Tracing a nanobody's interface with a CoA-binding domain

The surface this nanobody covers is a patch of helix, a short strand and the neighbouring loops on a CoA-binding domain-containing protein from Desulfovibrionales.

Target sequence: MIFDESMREALVEAKVIAIIGAKDKAGQPVNMVGTYLIDQGYTVIPVHPIRQNVWGLTTYKSIADIPVHVDIVNVFRASQYCSAHADEVLALKHKPKMFWMQSGIRSQEAGEKLAANGIAVVENKCIMVEHSRLGLENK

Starting nanobody: DVQLVESGGGVVQPGGSLRLSCVASGYTSRVNVMGWYRQAPGKEREKVAHIQRTGYADYADSAKGRFTISRDESKNTVYLQMNSLRPEDTAAYYCRAYYASLNRMYWGQGTLVTVSS

Co-folded model of the target and the binder:
């Protein structure tokens, strides 16, 4: 469980958010969240094994390919893939502070290994919804 | 309507420099991503660089080390400083802007860069 204060602090301090499973097709939940985060002033870095130019941005095949420090890894992948993505995060030289699994996405395995390495874990929550609920939306 | 107006193209000798500018207008929200693409005769349009409103810039391999993208937030303007120009850089250069609030991309009409050998 993560407390609102910890979540608020992470969202306020974050500059760079990587989105795993990024797609820019209208009507997709990840597109709504991604466009929201871009509009809210985060540096958004899309990650997808096949897609390119998501939101007009360089789209990386893996978080390992991202050339800058990532503050939050936001995951739009089925729960079964989250443990592998957690391993990718743990292999980074400079680890993010937070690993965020979106609505309907949960992985006890991913959560346990990340927490054991000091990385905050959020599961089954929408980062856009929580950002707005915590009063962080700018206009 | 969103309008993108490029300027700064021209003819330059190999090894020379040019600075391209693009002004976005016609919509009150800030432009979230601005960038440059280029298209040489007979070739496909390719990315040169883009920059997010946060200042995060990303470059194509062909541009790294020679070109610098920057933006002026107060003017909705993006720049491309092109140094050490080569004949292979000869192309029409197009500005592109992405507005996240609209989930839409817009293109300029282009500015011609010619590097004569």
């Amino acid at each position: 469980m993560i407390f609102d204060e910890s979540m608020r602090e992470a969202l306020v301090e974050a500059k760079v958010i990587a989105i795993i499973g990024a797609k820019d097709k209208a009507g997709q939940p990840v597109n709504m969240v991604g466009t929201y985060l871009i509009d809210q002033g985060y540096t958004v870095i899309p990650v997808h094994p096949i897609r390119q130019n998501v939101w007009g941005l360089t789209t990386y095949k893996s978080i390992a390919d991202i050339p800058v420090h990532v503050d939050i890894v936001n995951v739009f992948r089925a729960s079964q893939y989250c443990s592998a993505h957690a391993d990718e995060v743990l292999a980074l030289k400079h680890k993010p502070k937070m690993f965020w699994m979106q609505s309907g996405i949960r992985s006890q395995e991913a959560g346990e290994k990340l927490a054991a390495n000091g990385i905050a874990v959020v599961e089954n929550k929408c980062i856009m919804v929580e950002h707005s609920r915590l009063g962080l939306e700018n206009k | 309507d969103v309008q993108l107006v490029e300027s700064g193209g021209g003819v330059v000798q190999p090894g020379g420099s040019l600075r391209l500018s693009c002004v976005a207008s016609g919509y009150t929200s800030r432009v979230n991503v601005m960038g440059w693409y280029r298209q040489a005769p007979g070739k496909e349009r390719e990315k040169v660089a883009h920059i997010q409103r946060t200042g995060y810039a990303d470059y194509a391999d062909s541009a790294k080390g020679r070109f610098t993208i920057s933006r002026d937030e107060s003017k909705n303007t993006v720049y491309l400083q092109m140094n050490s120009l080569r004949p292979e850089d000869t192309a029409a250069y197009y500005c592109r802007a992405y507005y996240a609030s609209l989930n839409r991309m817009y293109w300029g009409q282009g500015t011609l860069v010619t590097v004569s050998s």

Structures and outcomes alike are computed, with no laboratory measurement behind them. Numbering runs sequentially along each chain and follows no antibody scheme.

At the start, the nanobody's CDR2 lies along the target strand from Thr43 to Ile45, while CDR1 and CDR3 meet the target helix around Ile38. A target loop running from Trp55 to Thr58 touches all three CDRs. Substitutions are always in the binder, and each mutant is built on the current lead, initially the starting nanobody.

1. The first mutant carries Y56F, Y98F and L102I. In CDR2, binder Tyr56 rests on target Thr43, Ile45 and Val68; in CDR3, Tyr98 touches target Trp55 and Leu102 has no steady partner. Introduce these substitutions and predicted binding improves, making this the current lead. Phe56 keeps Thr43 and Val68, Phe98 adds target Thr35, and Ile102 stays free, although binder Arg96 and Met105 let go of target Gly56. Shedding hydroxyls may suit these largely nonpolar contacts, but no substitution can be credited individually.

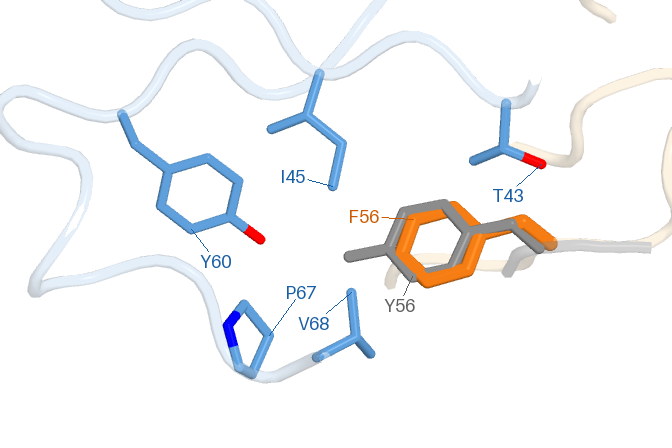
Y56F beside target Thr43, Ile45 and Val68, with the old side chain gray, the new one orange and target residues blue. In every panel, a dashed line is a polar contact in that particular model; the discussion ignores those that don't recur across predictions.

2. Next come N32M and V33I in CDR1, with D58N and A100V. Binder Asn32 touches target Ile38, Val33 touches target Leu57, Asp58 hydrogen-bonds to target Thr58 and Tyr60, and Ala100 nestles against target Thr35, Ile38 and Asp39. One would expect this mutant to bind more weakly than the current lead. Met32 and Ile33 keep their partners, but Asn58 loses the bond to target Thr58, and Val100 trades Ile38 and Asp39 for Trp55. Valine may be too bulky to sit against the helix as alanine does.

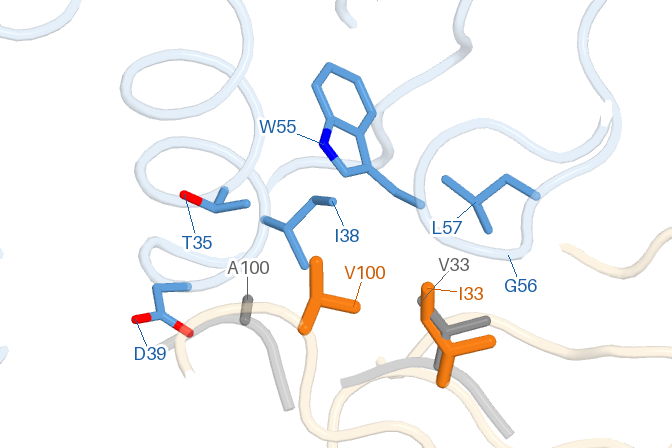
A100V and V33I with target Thr35, Ile38, Asp39, Trp55 and Leu57.

3. Here T54V, F56L and F98I are evaluated. Binder Thr54, in CDR2, touches target Gly41 and hydrogen-bonds to target Thr43; Phe56 covers target Thr43 and Val68, and Phe98 covers target Thr35 and Trp55. The result is a far looser predicted binder, with no reliable placement on the target. Removing a hydrogen-bonding hydroxyl and both aromatic rings together plausibly costs too much.

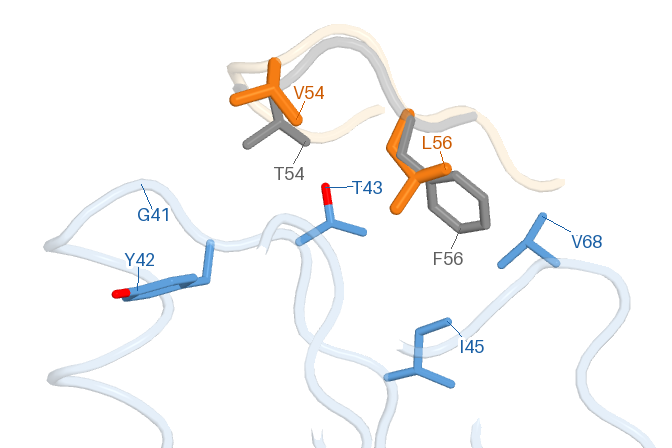
F56L and T54V, overlaid on the lead's pose, near target Gly41, Thr43, Ile45 and Val68.

4. R30I, F56P and F98D change the same two phenylalanines, along with binder Arg30 in CDR1, which only brushes target Asp39, Asn138 and Lys139. Make these substitutions and predicted binding falls steeply. No trustworthy complex emerges, but proline could distort CDR2, and aspartate would put a charge where a ring lay against target Trp55.

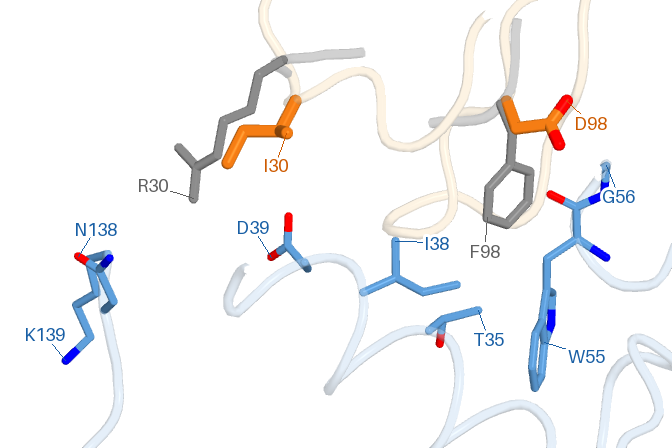
F98D and R30I, overlaid on the lead's pose, with target Thr35, Asp39, Trp55 and Asn138.

5. This mutant pairs R30D with Q52W. Binder Arg30 lies near target Asp39, while Gln52 in CDR2 contacts target Thr43 and Leu57 and hydrogen-bonds to the backbone of target Val44. The expectation is much weaker binding than the current lead's, and the docking is uncertain. Tryptophan probably cannot reproduce glutamine's fit against the strand, and Asp30 could be repelled by target Asp39; either might suffice.

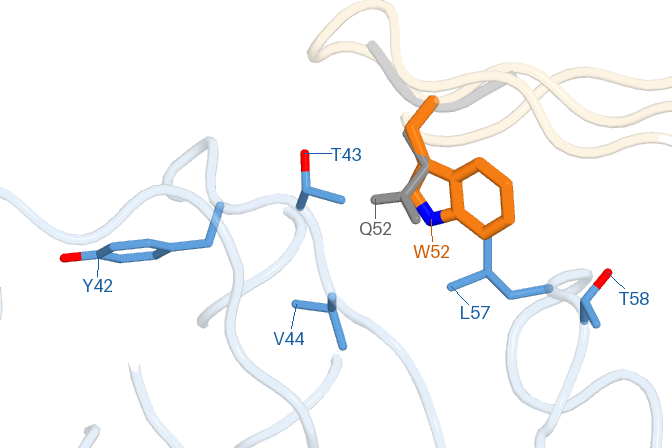
Q52W, overlaid on the lead's pose, among target Thr43, Val44 and Leu57.

6. Under evaluation now are T54V, at the threonine bonded to target Thr43, and A100S, at the alanine against target Thr35, Ile38 and Asp39. The mutant is predicted to bind far more loosely. Val54 still touches Gly41 and Thr43 but cannot form the hydrogen bond, and Ser100 retains only Thr35. Removing a hydroxyl from a polar contact and adding one beside target Ile38 could both hurt, and their shares cannot be separated.

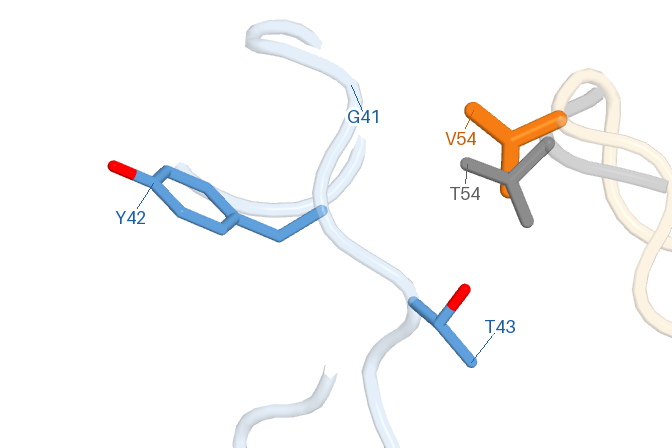
T54V next to target Gly41, Tyr42 and Thr43.

7. A57P, F98Y, N103S and M105F arrive together. Binder Ala57 in CDR2 has no steady partner; in CDR3, Phe98 touches target Thr35 and Trp55, Asn103 grazes target Ala26, Asn31 and Thr35, and Met105 leans on Trp55. With these in place, computed binding declines. Tyr98 loses Thr35, Phe105 adds target Gly56, Pro57 stays free and Ser103 remains marginal. The restored hydroxyl at position 98 is one possible cause.

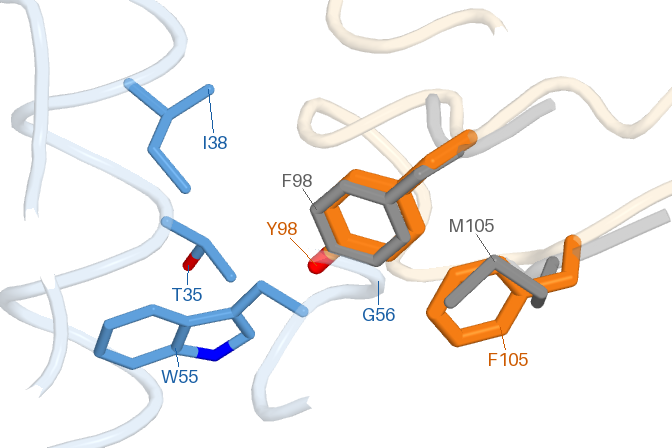
F98Y and M105F with target Thr35, Ile38, Trp55 and Gly56.

8. F98I and N103S replace the binder ring on target Thr35 and Trp55 and the asparagine at the edge of the interface. One would expect far weaker binding than with the current lead. Ile98 only skims target Trp55 and Gly56, and Ser103 has no steady contact. Binder His50 also loses its hydrogen bonds to target Thr58, and binder Met105 leaves Trp55. Isoleucine, branched close to the backbone, may fill this space poorly and unsettle its neighbours.

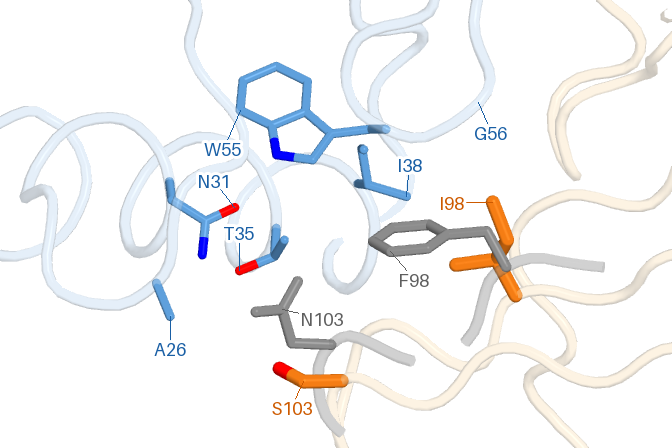
F98I and N103S with target Asn31, Thr35, Trp55 and Gly56.

9. The pair evaluated next is F98Y and N103S, again replacing binder Phe98 on target Thr35 and Trp55 and the lightly engaged Asn103. This is a looser predicted binder than the current lead. Tyr98 holds Trp55 but not Thr35, and Ser103 just grazes Thr35. The outcome resembles mutant 7, so a decline does not require A57P or M105F. Tyrosine's hydroxyl may be awkward here.

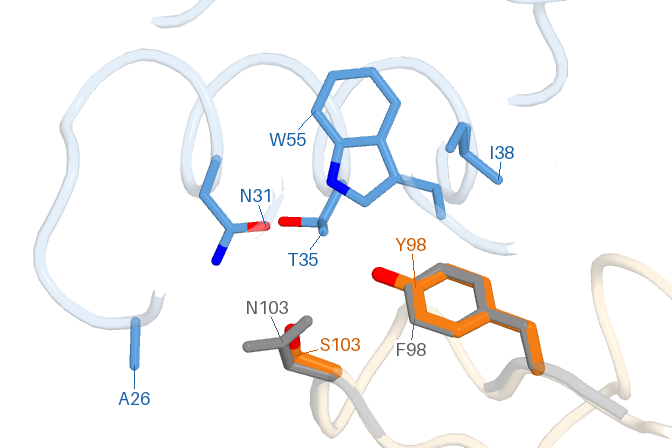
F98Y and N103S with target Asn31, Thr35, Ile38 and Trp55.

10. F98L and N103S start from those same contacts, binder Phe98 on target Thr35 and Trp55 and Asn103 at the rim. Introduce them and predicted binding improves, so this becomes the current lead. Leu98 moves onto target Ile38, and Ser103 hydrogen-bonds to Thr35. Framework Lys47 of the binder gains target Asn53 and the Leu57 backbone, while binder His50 trades a hydrogen bond to target Thr58 for packing. Mutants 8 to 10 differ only at position 98, so with Ser103 present, leucine outranks tyrosine, which outranks isoleucine. Leucine's more distant branch point may let it reach the helix.

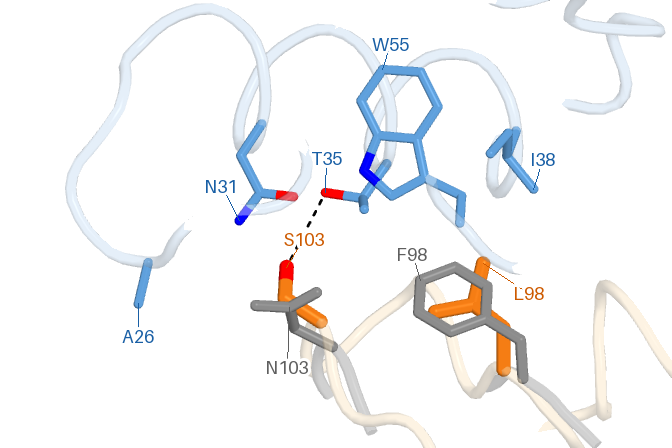
F98L and N103S with target Asn31, Thr35, Ile38 and Trp55.

11. H50V, D58T, L98F and Y99L follow. In CDR2, binder His50 touches target Leu57 and Thr58, bonding to the latter's backbone, and Asp58 hydrogen-bonds to target Thr58 and Tyr60. In CDR3, Leu98 touches target Ile38 and Tyr99 has no steady partner. This mutant is expected to bind more tightly, and it takes over as the current lead. Val50 keeps Leu57, binder Thr58 bonds to target Thr58, Phe98 returns to Thr35 and Trp55, and Leu99 stays free. Binder Phe56 gains target Ile45, though Ser103 loses its bond to Thr35. Compact, uncharged side chains may seat CDR2 better, but the contacts alone do not explain the gain.

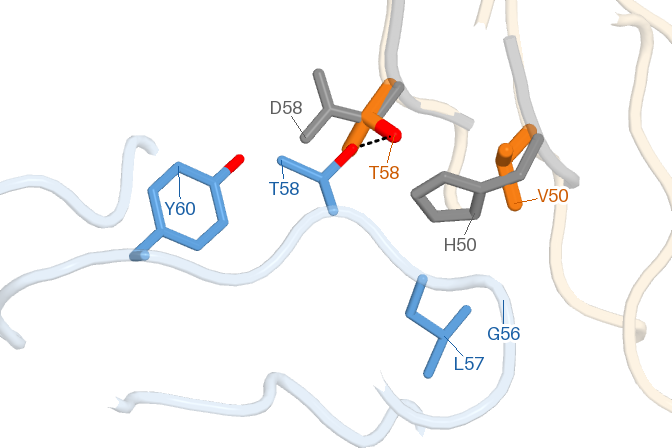
D58T and H50V beside target Gly56, Leu57, Thr58 and Tyr60.

12. The substitutions evaluated here are R30Y, T54I, F56Y and S103Y. Binder Arg30 now forms a salt bridge with target Asp39 and bonds to the backbones of Asp39 and Asn138. Thr54 bonds to target Thr43, Phe56 covers target Thr43, Ile45 and Val68, and Ser103 brushes target Asn31 and Thr35. The mutant is a far looser predicted binder, without a dependable pose. Losing the arginine's charge and the threonine's hydroxyl is a likely cause.

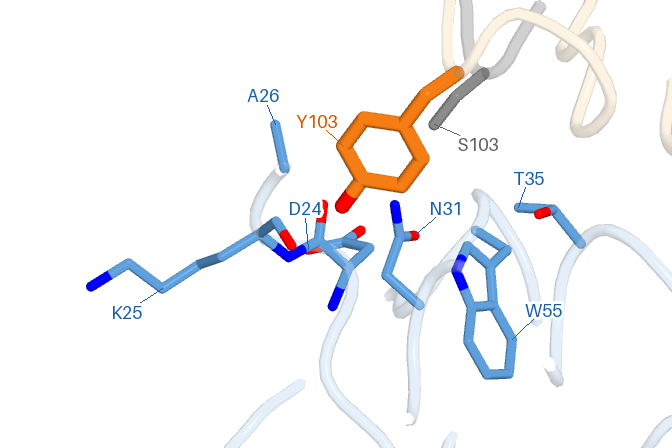
S103Y, overlaid on the lead's pose, near target Asp24, Ala26, Asn31 and Thr35.

13. V33M, T54Y, F56W and T58Y enlarge binder Val33 on target Leu57, Thr54 and Phe56 on the target strand, and binder Thr58 on target Thr58. Put them in and predicted binding drops sharply. No convincing arrangement is found, perhaps because so much added bulk holds CDR2 off the strand.

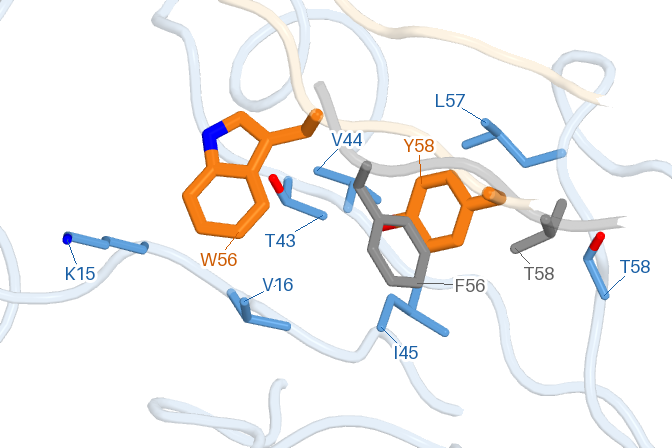
F56W and T58Y with target Thr43, Ile45, Leu57 and Thr58.

14. T58R, F98I and A100I alter the binder threonine bonded to target Thr58, the ring on target Thr35 and Trp55, and the alanine against the target helix. One would expect much weaker binding than the current lead's, and the pose is unresolved. Ile98 has already fared poorly, while Ile100 and Arg58 may crowd places that small residues were filling.

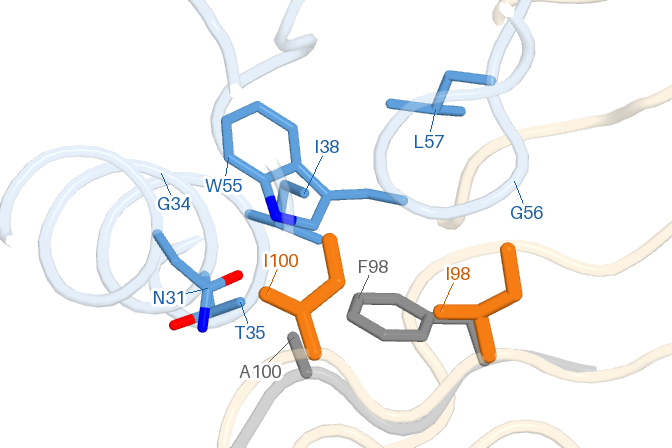
A100I and F98I, overlaid on the lead's pose, with target Thr35, Ile38 and Trp55.

15. Now F56L, R96T and S101A are evaluated. Binder Phe56 covers target Thr43, Ile45 and Val68; in CDR3, Arg96 grazes target Asn53 and Gly56, and Ser101 grazes target Asp39. Predicted binding is far looser, and the nanobody docks differently. Leu56 lands on target Tyr36 and Glu137, while Thr96 and Ala101 have no steady partners. The ring may help hold the original pose, though Arg96 could also matter beyond its light contacts.

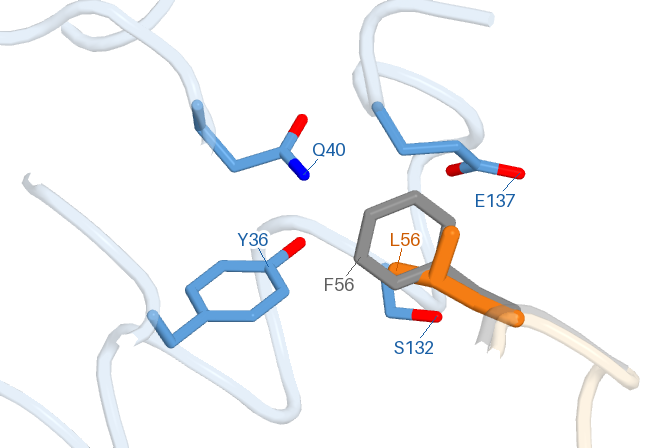
F56L, with the old binder overlaid on the new pose, near target Tyr36, Gln40, Ser132 and Glu137.

16. T54D, F56D and S101R put charges in place of binder Thr54, bonded to target Thr43, Phe56, on target Thr43, Ile45 and Val68, and Ser101, near target Asp39. Introduce them and computed binding declines severely, leaving no credible pose. An aspartate against Ile45 and Val68 would probably give up its water with little in return.

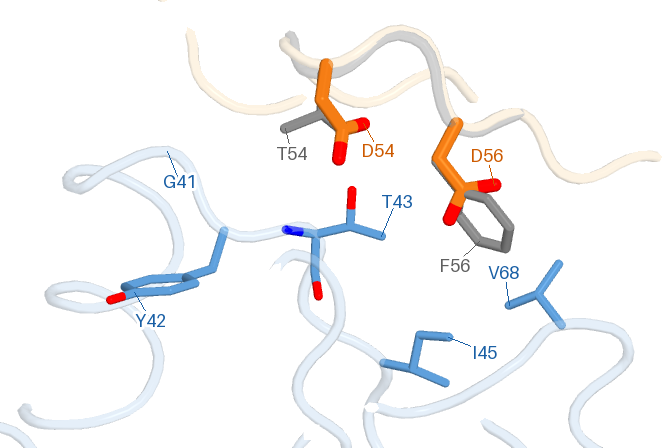
F56D and T54D, overlaid on the lead's pose, with target Gly41, Thr43, Ile45 and Val68.

The best design overall is mutant 11, which has a confidently modelled interface and is predicted to bind far better than the starting nanobody. Relative to the start, it carries H50V, Y56F, D58T, Y98F, Y99L, L102I and N103S.

Final nanobody: DVQLVESGGGVVQPGGSLRLSCVASGYTSRVNVMGWYRQAPGKEREKVAVIQRTGFATYADSAKGRFTISRDESKNTVYLQMNSLRPEDTAAYYCRAFLASISRMYWGQGTLVTVSS

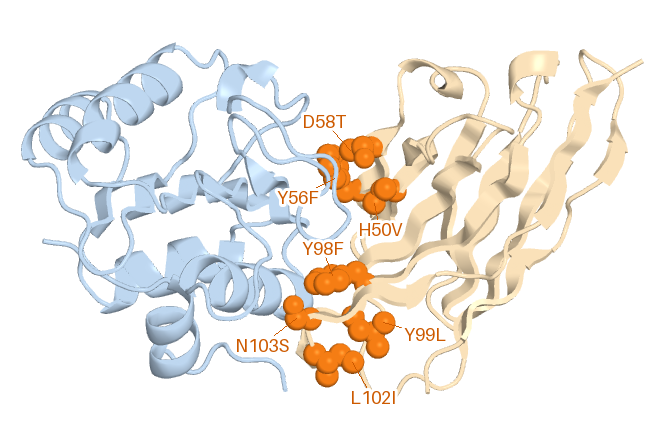
The whole final complex, with the target pale blue, the binder pale orange and side chains that differ from the start as orange spheres.

Along the target strand, the predictions favor binder Gln52 bonding to the Val44 backbone, Thr54 offering a hydroxyl to Thr43, and Phe56 covering Thr43, Ile45 and Val68. At the target loop, they favor compact residues: binder Val33 and Val50 on Leu57, and binder Thr58 bonded to target Thr58, supported by framework Lys47. Between the target helix and Trp55, binder position 98 does best with phenylalanine or leucine, with binder Met105 also on Trp55. Against the helix, the favored design keeps a small Ala100, while binder Arg30 and Asn32 supply polar partners for target Asp39.

The predictions argue against isoleucine or tyrosine at binder position 98, replacing Thr54 or Ala100, putting a non-aromatic residue at 56, and loading CDR2 with bulk or extra charge. The ranking at position 98 is the firmest lesson, since the other preferences come from substitutions made in groups.